The target is the medium/long-chain acyl-CoA thioesterase YigI from Acidobacteriota; the chain modelled here may be only one domain of it.

Target sequence: MPFEHKLNLRVARKHSDGVTVHFALRPEYLNLTGVLHGGVTASIADEAAWHAIENRFGYGARKSTTTEMKVNYLRPIGGKKVIARAYLLRAGATLCVSRVDIYDDRKNLSAIAIVTYMLL

Starting binder, a 64-residue minibinder: QSFFDSDADFLEALRELEEKIANGNLTPEEIVEEFDRFVQEAAEDSDFFGPRYGSEDDDDLLFQ

Every structure and every binding effect described here is computed, not measured at the bench.

## Round 1: D7L/I31K

In our computational screen, D7L/I31K is predicted to weaken binding, so the baseline stays as it is. Asp7 sits at the start of the binder's first helix, where it forms a salt bridge with the target's Arg90, hydrogen-bonds to Thr94 and to the backbone of Thr94 and Leu95, and packs against Leu95. Ile31, on helix 2, rests on the target's Leu74. The model gives no trustworthy pose for the variant, so its new contacts can't be read. A likely factor is that leucine has no charge to offer Arg90.

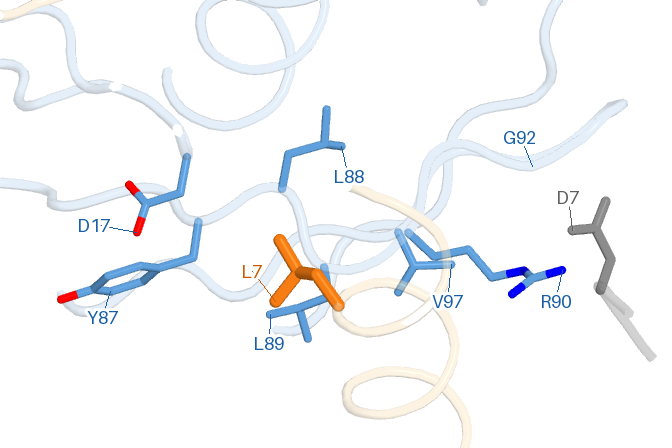
D7L, with the old side chain gray, the new one orange and target residues including Leu89, Arg90 and Val97 blue; the variant is laid onto the earlier design's pose. Only one of the repeated predictions is pictured each time, with dashes for its possible hydrogen bonds; the discussion ignores those that don't recur across predictions.

## Round 2: F35Y/V39T

Probably, F35Y/V39T leaves the binder holding the target much more tightly, at least by prediction, and it becomes the new baseline. Both positions are on helix 2. Phe35 packs on the target's Asn72, Ile112 and Ile114, and its backbone hydrogen-bonds to Arg99. Tyr35 keeps all of that and adds a hydrogen bond to Asn72. Val39 packs on Leu89; Thr39 still does, and now hydrogen-bonds to Arg99 as well. The gain plausibly comes from adding polar partners without giving up packing, though the two mutations aren't separated.

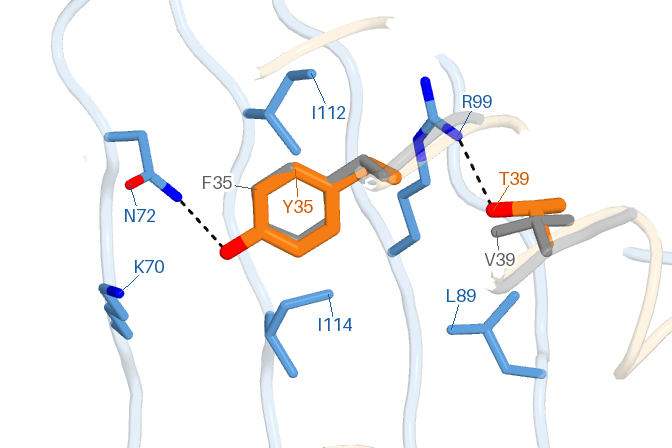
F35Y and V39T, with target residues Asn72, Leu89, Arg99, Ile112 and Ile114.

## Round 3: F10Y/V32L/Y35R

Grafting F10Y/V32L/Y35R onto the baseline greatly loosens its predicted grip on the target, and the mutations are dropped. Phe10, on helix 1, packs on the target's Leu89, Arg90 and Val97. Val32, on helix 2, packs on Leu109 and Ile112. Tyr35 is the residue gained a round earlier. No reliable pose comes out for the triple variant, so the fate of these contacts is unknown. One plausible problem is Y35R, which swaps an aromatic ring for a positive charge close to the target's own Arg99.

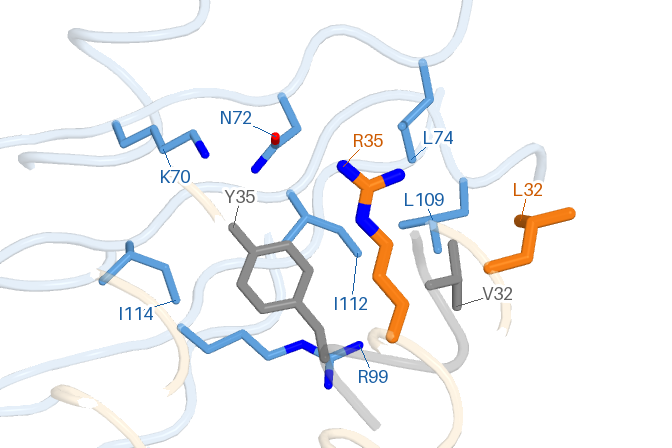
Y35R and V32L laid onto the earlier design's pose, with target residues including Asn72, Arg99, Leu109 and Ile112.

## Round 4: E18Q/S46M/F49E

For the E18Q/S46M/F49E variant, the interface is predicted to bind the target better, and this is the new baseline. Glu18, on helix 1, packs on the target's Lys70; Gln18 does too, and adds a backbone hydrogen bond to it. Ser46, in the loop after helix 2, has no steady contact, whereas Met46 packs on Leu89 and Arg90. Phe49, in the same loop, gives up packing on Asp17, Tyr87 and Leu89, and Glu49 hydrogen-bonds to Ser16 through its backbone. Methionine's added greasy surface may help, but the three mutations can't be ranked.

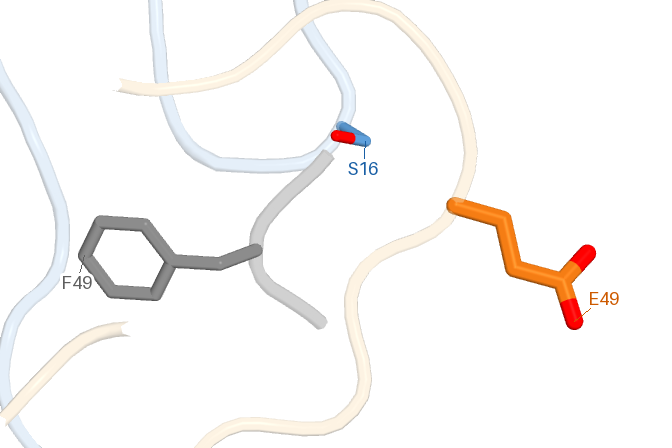
F49E beside the target's Ser16, with the old binder laid onto the new pose.

## Round 5: D7E/F38Y/Q64R

With D7E/F38Y/Q64R on board, the binder is predicted to bind the target far less readily, and the baseline stands. Glu7 still lies against the target's Arg90 but loses the salt bridge and the packing on Leu95. Nearby, Phe4 and Ser6 lose their backbone hydrogen bonds to Arg90. On helix 2, Tyr38 packs on Leu89 just as Phe38 did, and at the tail Arg64 makes only the same glancing contacts as Gln64. The charge at position 7 is unchanged, so glutamate's extra length is the likelier difficulty there.

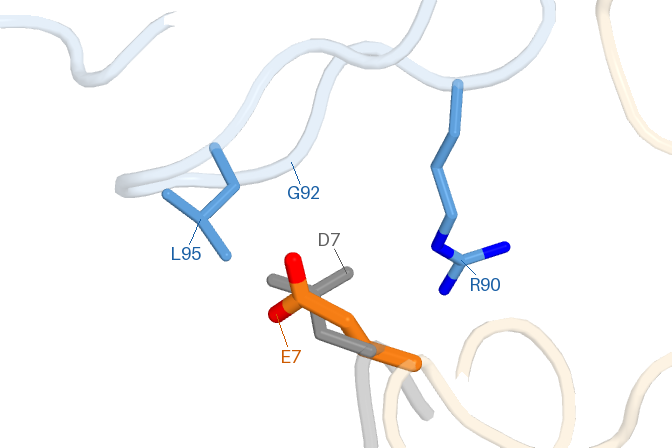
D7E, with target residues Arg90, Gly92 and Leu95.

## Round 6: L14W/A22Q/I31F

Carrying L14W/A22Q/I31F, the binder forms a predicted interaction with the target that is far weaker than the baseline's, so none of the three is kept. Yet the listed contacts look much the same. On helix 1, Trp14 packs on the target's Ile114 as Leu14 did, and position 22 has little contact either way. On helix 2, Phe31 covers Asn72 and Leu74 as Ile31 did, while neighboring Pro28 comes off Leu74. Asp7 even gains hydrogen bonds to the backbone of Thr94 and Leu95. The contacts don't account for so large a drop; crowding by the bulkier rings is only a guess.

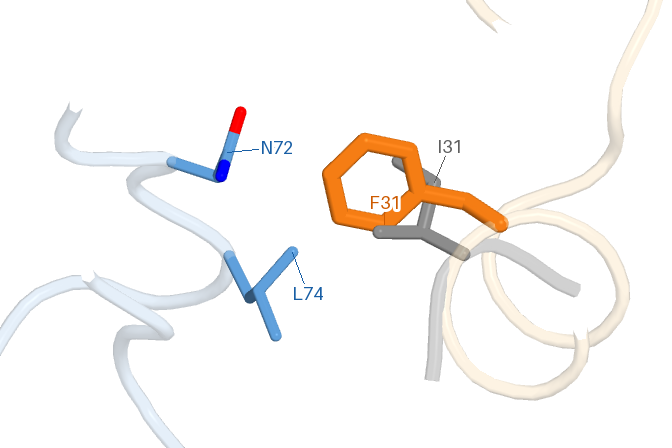
I31F, with target residues Asn72 and Leu74.

## Round 7: A42L/F63E

In our computational screen, A42L/F63E is predicted to weaken binding, and the baseline is kept. Ala42, on helix 2, packs on the target's Leu89, and so does Leu42. Phe63, on helix 3, packs on Ile83, Tyr103 and Lys107; Glu63 trades all three for a salt bridge with Lys81. The whole binder shifts, and Phe38 and Thr39 both come away from Leu89. One new charge pair probably doesn't repay the lost aromatic packing, though the larger residue at 42 may contribute too.

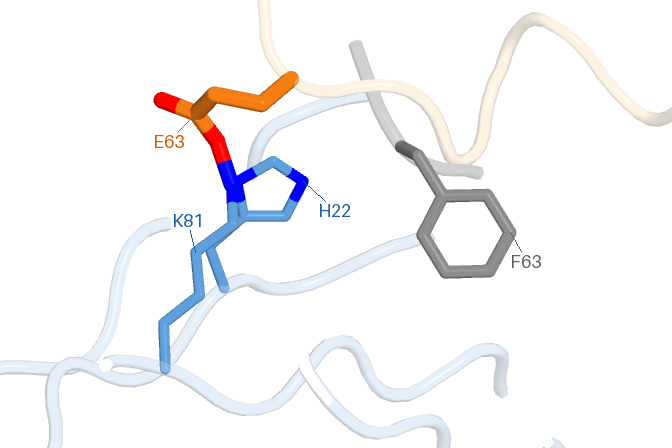
F63E, with target residues His22 and Lys81 and the old binder laid onto the new pose.

## Round 8: P51S/R52K/L61F

Probably, P51S/R52K/L61F leaves the binder holding the target about as tightly as before, by prediction, and the baseline doesn't change. In the loop before helix 3, Pro51 hydrogen-bonds to the target's Ser16 through its backbone; Ser51 instead hydrogen-bonds to Asp17 and packs on it. Arg52 packs on Asp17, while Lys52 finds no steady partner. On helix 3, Phe61 keeps Leu61's packing on Arg13 but not on His15. Small gains and losses seem to cancel, which suggests this edge tolerates some change.

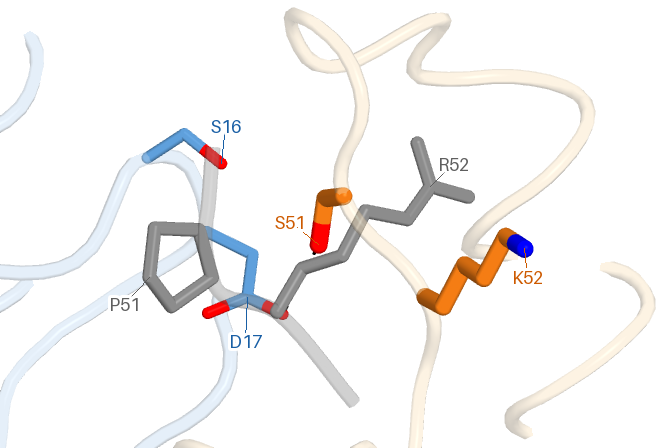
P51S and R52K, with target residues Ser16 and Asp17 and the old binder laid onto the new pose.

## Round 9: I21K/V32I/G50A

Grafting I21K/V32I/G50A onto the baseline loosens its predicted grip on the target, so the baseline holds. On helix 1, Ile21 has little contact, while Lys21 packs on and hydrogen-bonds to the target's Asn72. On helix 2, Ile32 keeps Leu109 but swaps Ile112 for Leu74, and Pro28 loses its own packing on Leu74. In the loop, Ala50 loses Gly50's backbone hydrogen bond to Ser16, as do its neighbors Glu49 and Pro51. The extra methyl group on alanine may disturb this tight stretch of backbone.

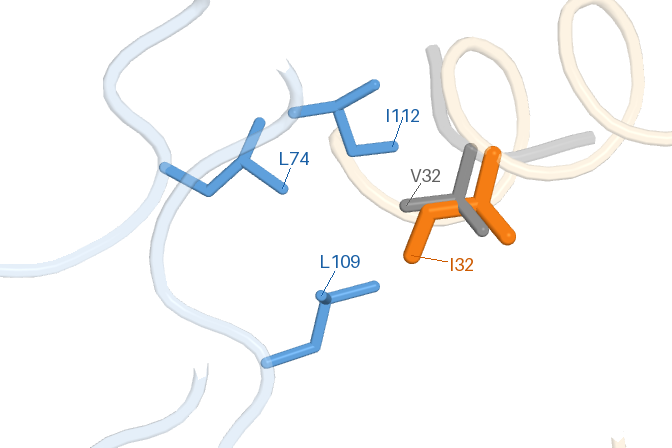
V32I, with target residues Leu74, Leu109 and Ile112.

## Round 10: D7H/E49S

For the D7H/E49S variant, the interface is predicted to bind the target far worse, and the baseline remains. His7 packs on the target's Arg90 but forms no salt bridge and loses Leu95. Phe4 and Ser6 again drop their backbone hydrogen bonds to Arg90, and Leu11, a turn further along helix 1, comes off Leu95. In the loop, Ser49 only brushes Ser16, where Glu49 has a backbone hydrogen bond. Histidine can't supply aspartate's negative charge, which probably matters beside an arginine.

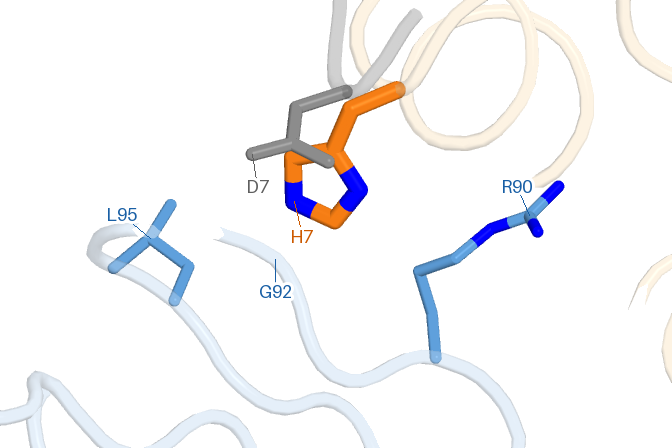
D7H, with target residues Arg90, Gly92 and Leu95.

## Round 11: F4V/I31W

With F4V/I31W in place, the binder is predicted to bind the target less readily, and the mutations are set aside. Phe4, in the leading loop, hydrogen-bonds to the target's Arg90 through its backbone; Val4 scarcely reaches it. Trp31, on helix 2, still covers Asn72 and Leu74, but Pro28 loses Leu74. The indole may simply be too large for a spot that isoleucine already fills, though F4V could be equally responsible.

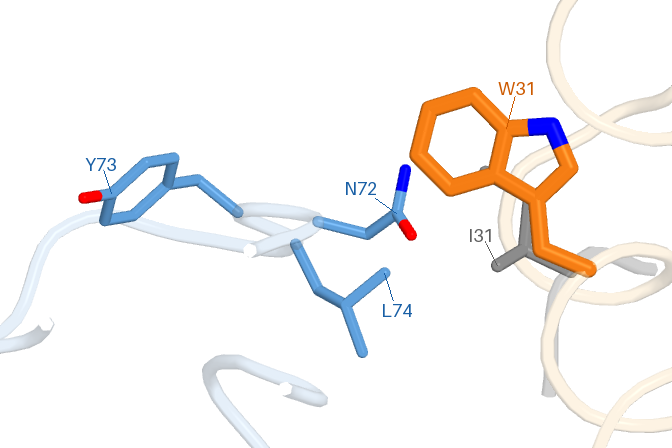
I31W, with target residues Asn72, Tyr73 and Leu74.

## Round 12: D7N/F38R/D58L

Carrying D7N/F38R/D58L, the binder forms a predicted interaction with the target that is far weaker than the baseline's, and the baseline stays. Asp7 holds the target's Arg90, Phe38 packs on Leu89 from helix 2, and Asp58, on helix 3, forms a salt bridge with Arg85 and a hydrogen bond to Tyr87. The model doesn't settle on a dependable pose, so nothing can be said about replacement contacts. The triple change removes two negative charges that face arginines, a plausible reason for the drop.

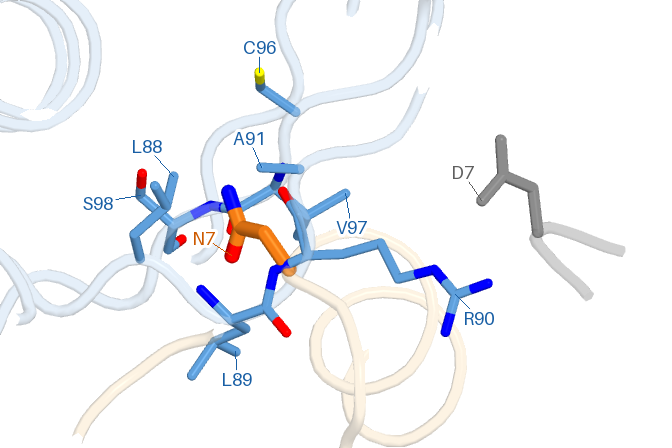
D7N laid onto the earlier design's pose, with target residues including Leu89, Arg90 and Val97.

## Round 13: D7A/F48Y

In our computational screen, D7A/F48Y is predicted to weaken binding severely, and the baseline is unchanged. Ala7 barely meets the target's Arg90, and the backbone hydrogen bonds from Phe4 and Ser6 to that arginine go, as does Leu11's packing on Leu95. In the loop, Phe48 packs on Ser16, Asp17 and Leu88; Tyr48 keeps Asp17 and picks up Tyr87. Asp60 gains a salt bridge with Lys107, without rescuing the prediction. Alanine's lack of charge is the likeliest weakness, though F48Y isn't tested alone.

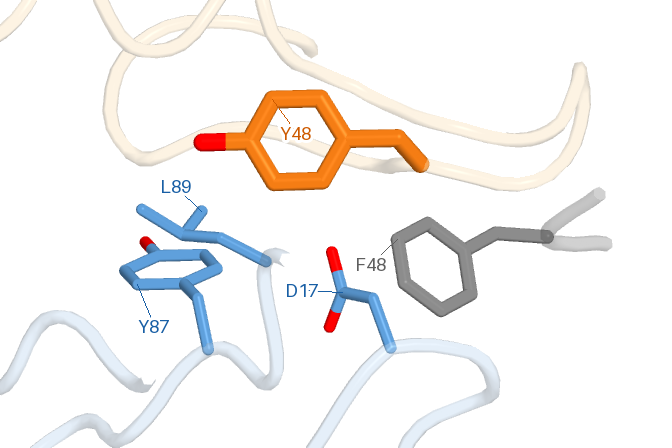
F48Y, with target residues Asp17, Tyr87 and Leu89 and the old binder laid onto the new pose.

## Round 14: F10M/A42L/D58L

Probably, F10M/A42L/D58L leaves the binder holding the target far less tightly, by prediction, and the baseline carries on. On helix 1, Met10 keeps the target's Arg90 and Val97 and gains Leu95, but loses Leu89. Leu42 packs on Leu89 as Ala42 did, while Phe38 and Thr39 lose it, as they did when A42L appeared with F63E. Leu58 packs on Tyr103 in place of Asp58's salt bridge with Arg85 and hydrogen bond to Tyr87. Losing that charge pairing probably hurts, but the three effects overlap.

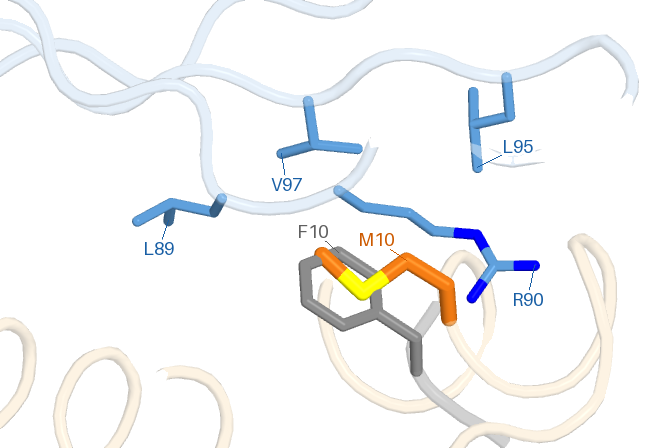
F10M, with target residues Leu89, Arg90, Leu95 and Val97.

## Round 15: L62I/Q64N

Grafting L62I/Q64N onto the baseline improves its predicted grip on the target, and the pair is carried forward as the new baseline. On helix 3, Ile62 packs on the target's Arg85 and Tyr103 as Leu62 did, but gives up a backbone hydrogen bond to His22. Just past the helix, Gln64 makes only passing contacts, while Asn64 hydrogen-bonds to Arg13 through its backbone, as Leu61 now does too. The tail seems better anchored on Arg13, though neither mutation can claim the gain.

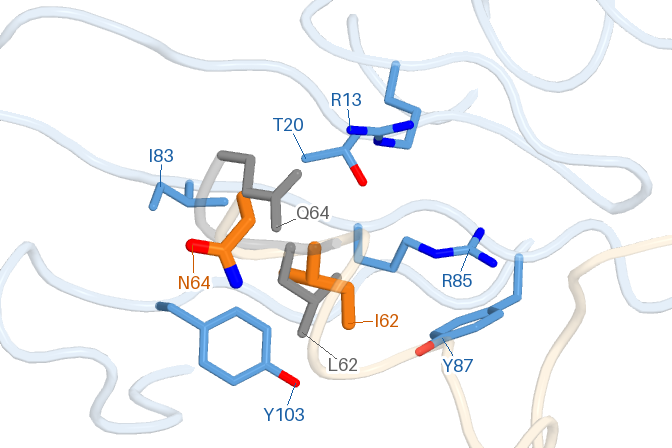
L62I and Q64N, with target residues including Arg13, Arg85 and Tyr103.

## Round 16: E29D/D36N

For the E29D/D36N variant, the interface is predicted to bind the target about as well as before, so the baseline stays put. Both positions are on helix 2. Residue 29 has no steady contact with the target in either form. Asp36 forms a salt bridge with Arg99, and Asn36 replaces it with a hydrogen bond. Glu49 also loses its backbone hydrogen bond to Ser16, at no clear cost. A polar partner for Arg99 may be enough here, with or without the charge.

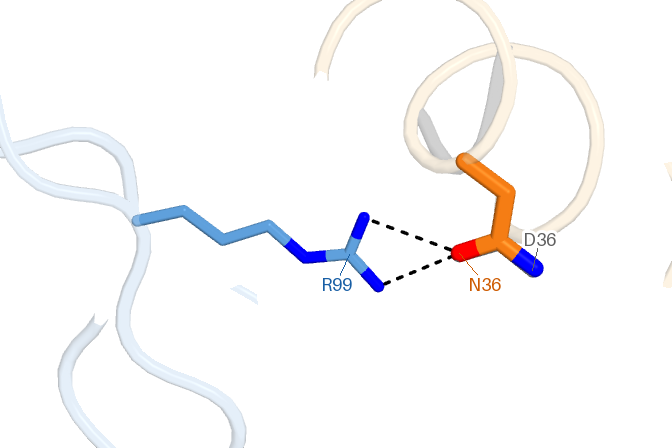
D36N, with the target's Arg99.

## Round 17: A42F/E49R/F63W

With A42F/E49R/F63W, the binder is predicted to bind the target far less readily, and the baseline is retained. Phe42 still packs on the target's Leu89. Arg49 has no steady contact, so the backbone hydrogen bond to Ser16 is gone. On helix 3, Trp63 keeps Ile83 and adds His22, but loses Tyr103 and Lys107. The pose shifts, and at the far end Asp7 and Leu11 come off Leu95. Bulk at 42 and 63 may push the binder out of place.

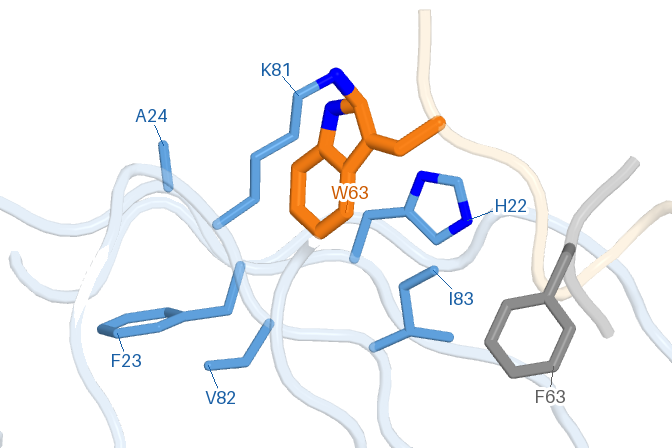
F63W, with target residues including His22, Lys81 and Ile83 and the old binder laid onto the new pose.

## Round 18: T39Y/A42L

Carrying T39Y/A42L, the binder forms a predicted interaction with the target that is far weaker than the baseline's, and the baseline survives. On helix 2, Tyr39 packs on the target's Tyr87 and Leu89 but loses Thr39's packing and hydrogen bond with Arg99. Leu42 keeps Leu89. The binder shifts again: Phe10 and Phe38 leave Leu89, and Phe48 leaves Ser16. Two larger side chains on one face of the helix probably crowd it away from the strands.

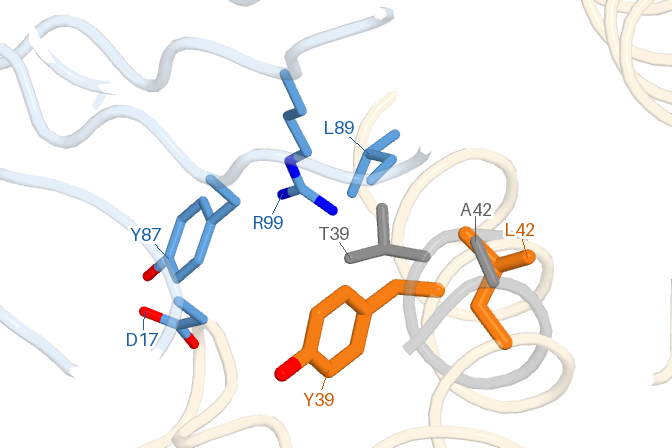
T39Y and A42L, with target residues Asp17, Tyr87, Leu89 and Arg99.

## The final design

The best design overall is the baseline set by L62I/Q64N. It also carries F35Y/V39T and E18Q/S46M/F49E, and is predicted to bind far better than the starting binder.

Final sequence: QSFFDSDADFLEALRELQEKIANGNLTPEEIVEEYDRFTQEAAEDMDFEGPRYGSEDDDDLIFN

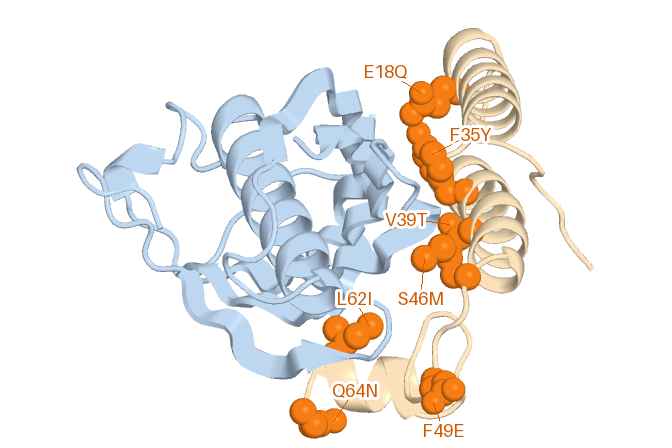
The whole final complex, with the target pale blue, the binder pale orange and the side chains that differ from the start shown as orange spheres.

## What this target wants from a binder

Every round combines mutations, so these lessons are what the predictions favor, not isolated effects.

The target offers greasy strands studded with arginines. At position 7, facing Arg90, the predictions favor aspartate: leucine, glutamate, histidine, asparagine and alanine all appear only in weaker variants. Asp58, facing Arg85, looks similar, since both variants with leucine there do worse. Position 36 is more forgiving, and asparagine seems to serve about as well.

Along helix 2, the favored residues combine packing with polarity: tyrosine at 35, for Asn72 and the nearby isoleucines, and threonine at 39, for Leu89 and Arg99. Position 42 wants to stay small. Leucine or phenylalanine there keeps Leu89, yet every such variant shifts or loses neighboring contacts and is predicted to be weaker. Ile31 and Val32 are also best left alone, as neither larger nor charged replacements help.

Phenylalanine is favored at 10 and 63, where all the substitutes tried come with weaker predictions. The loop from 48 to 53 lies along Ser16 and Asp17 largely through its backbone; glycine at 50 looks worth keeping, while 51 and 52 tolerate modest changes. At the tail, isoleucine at 62 with asparagine at 64 is favored as a pair.

Above all, avoid removing the negative charges that face Arg90 and Arg85, placing a positive charge at position 35, or adding bulk where helix 2 lies close to Leu89.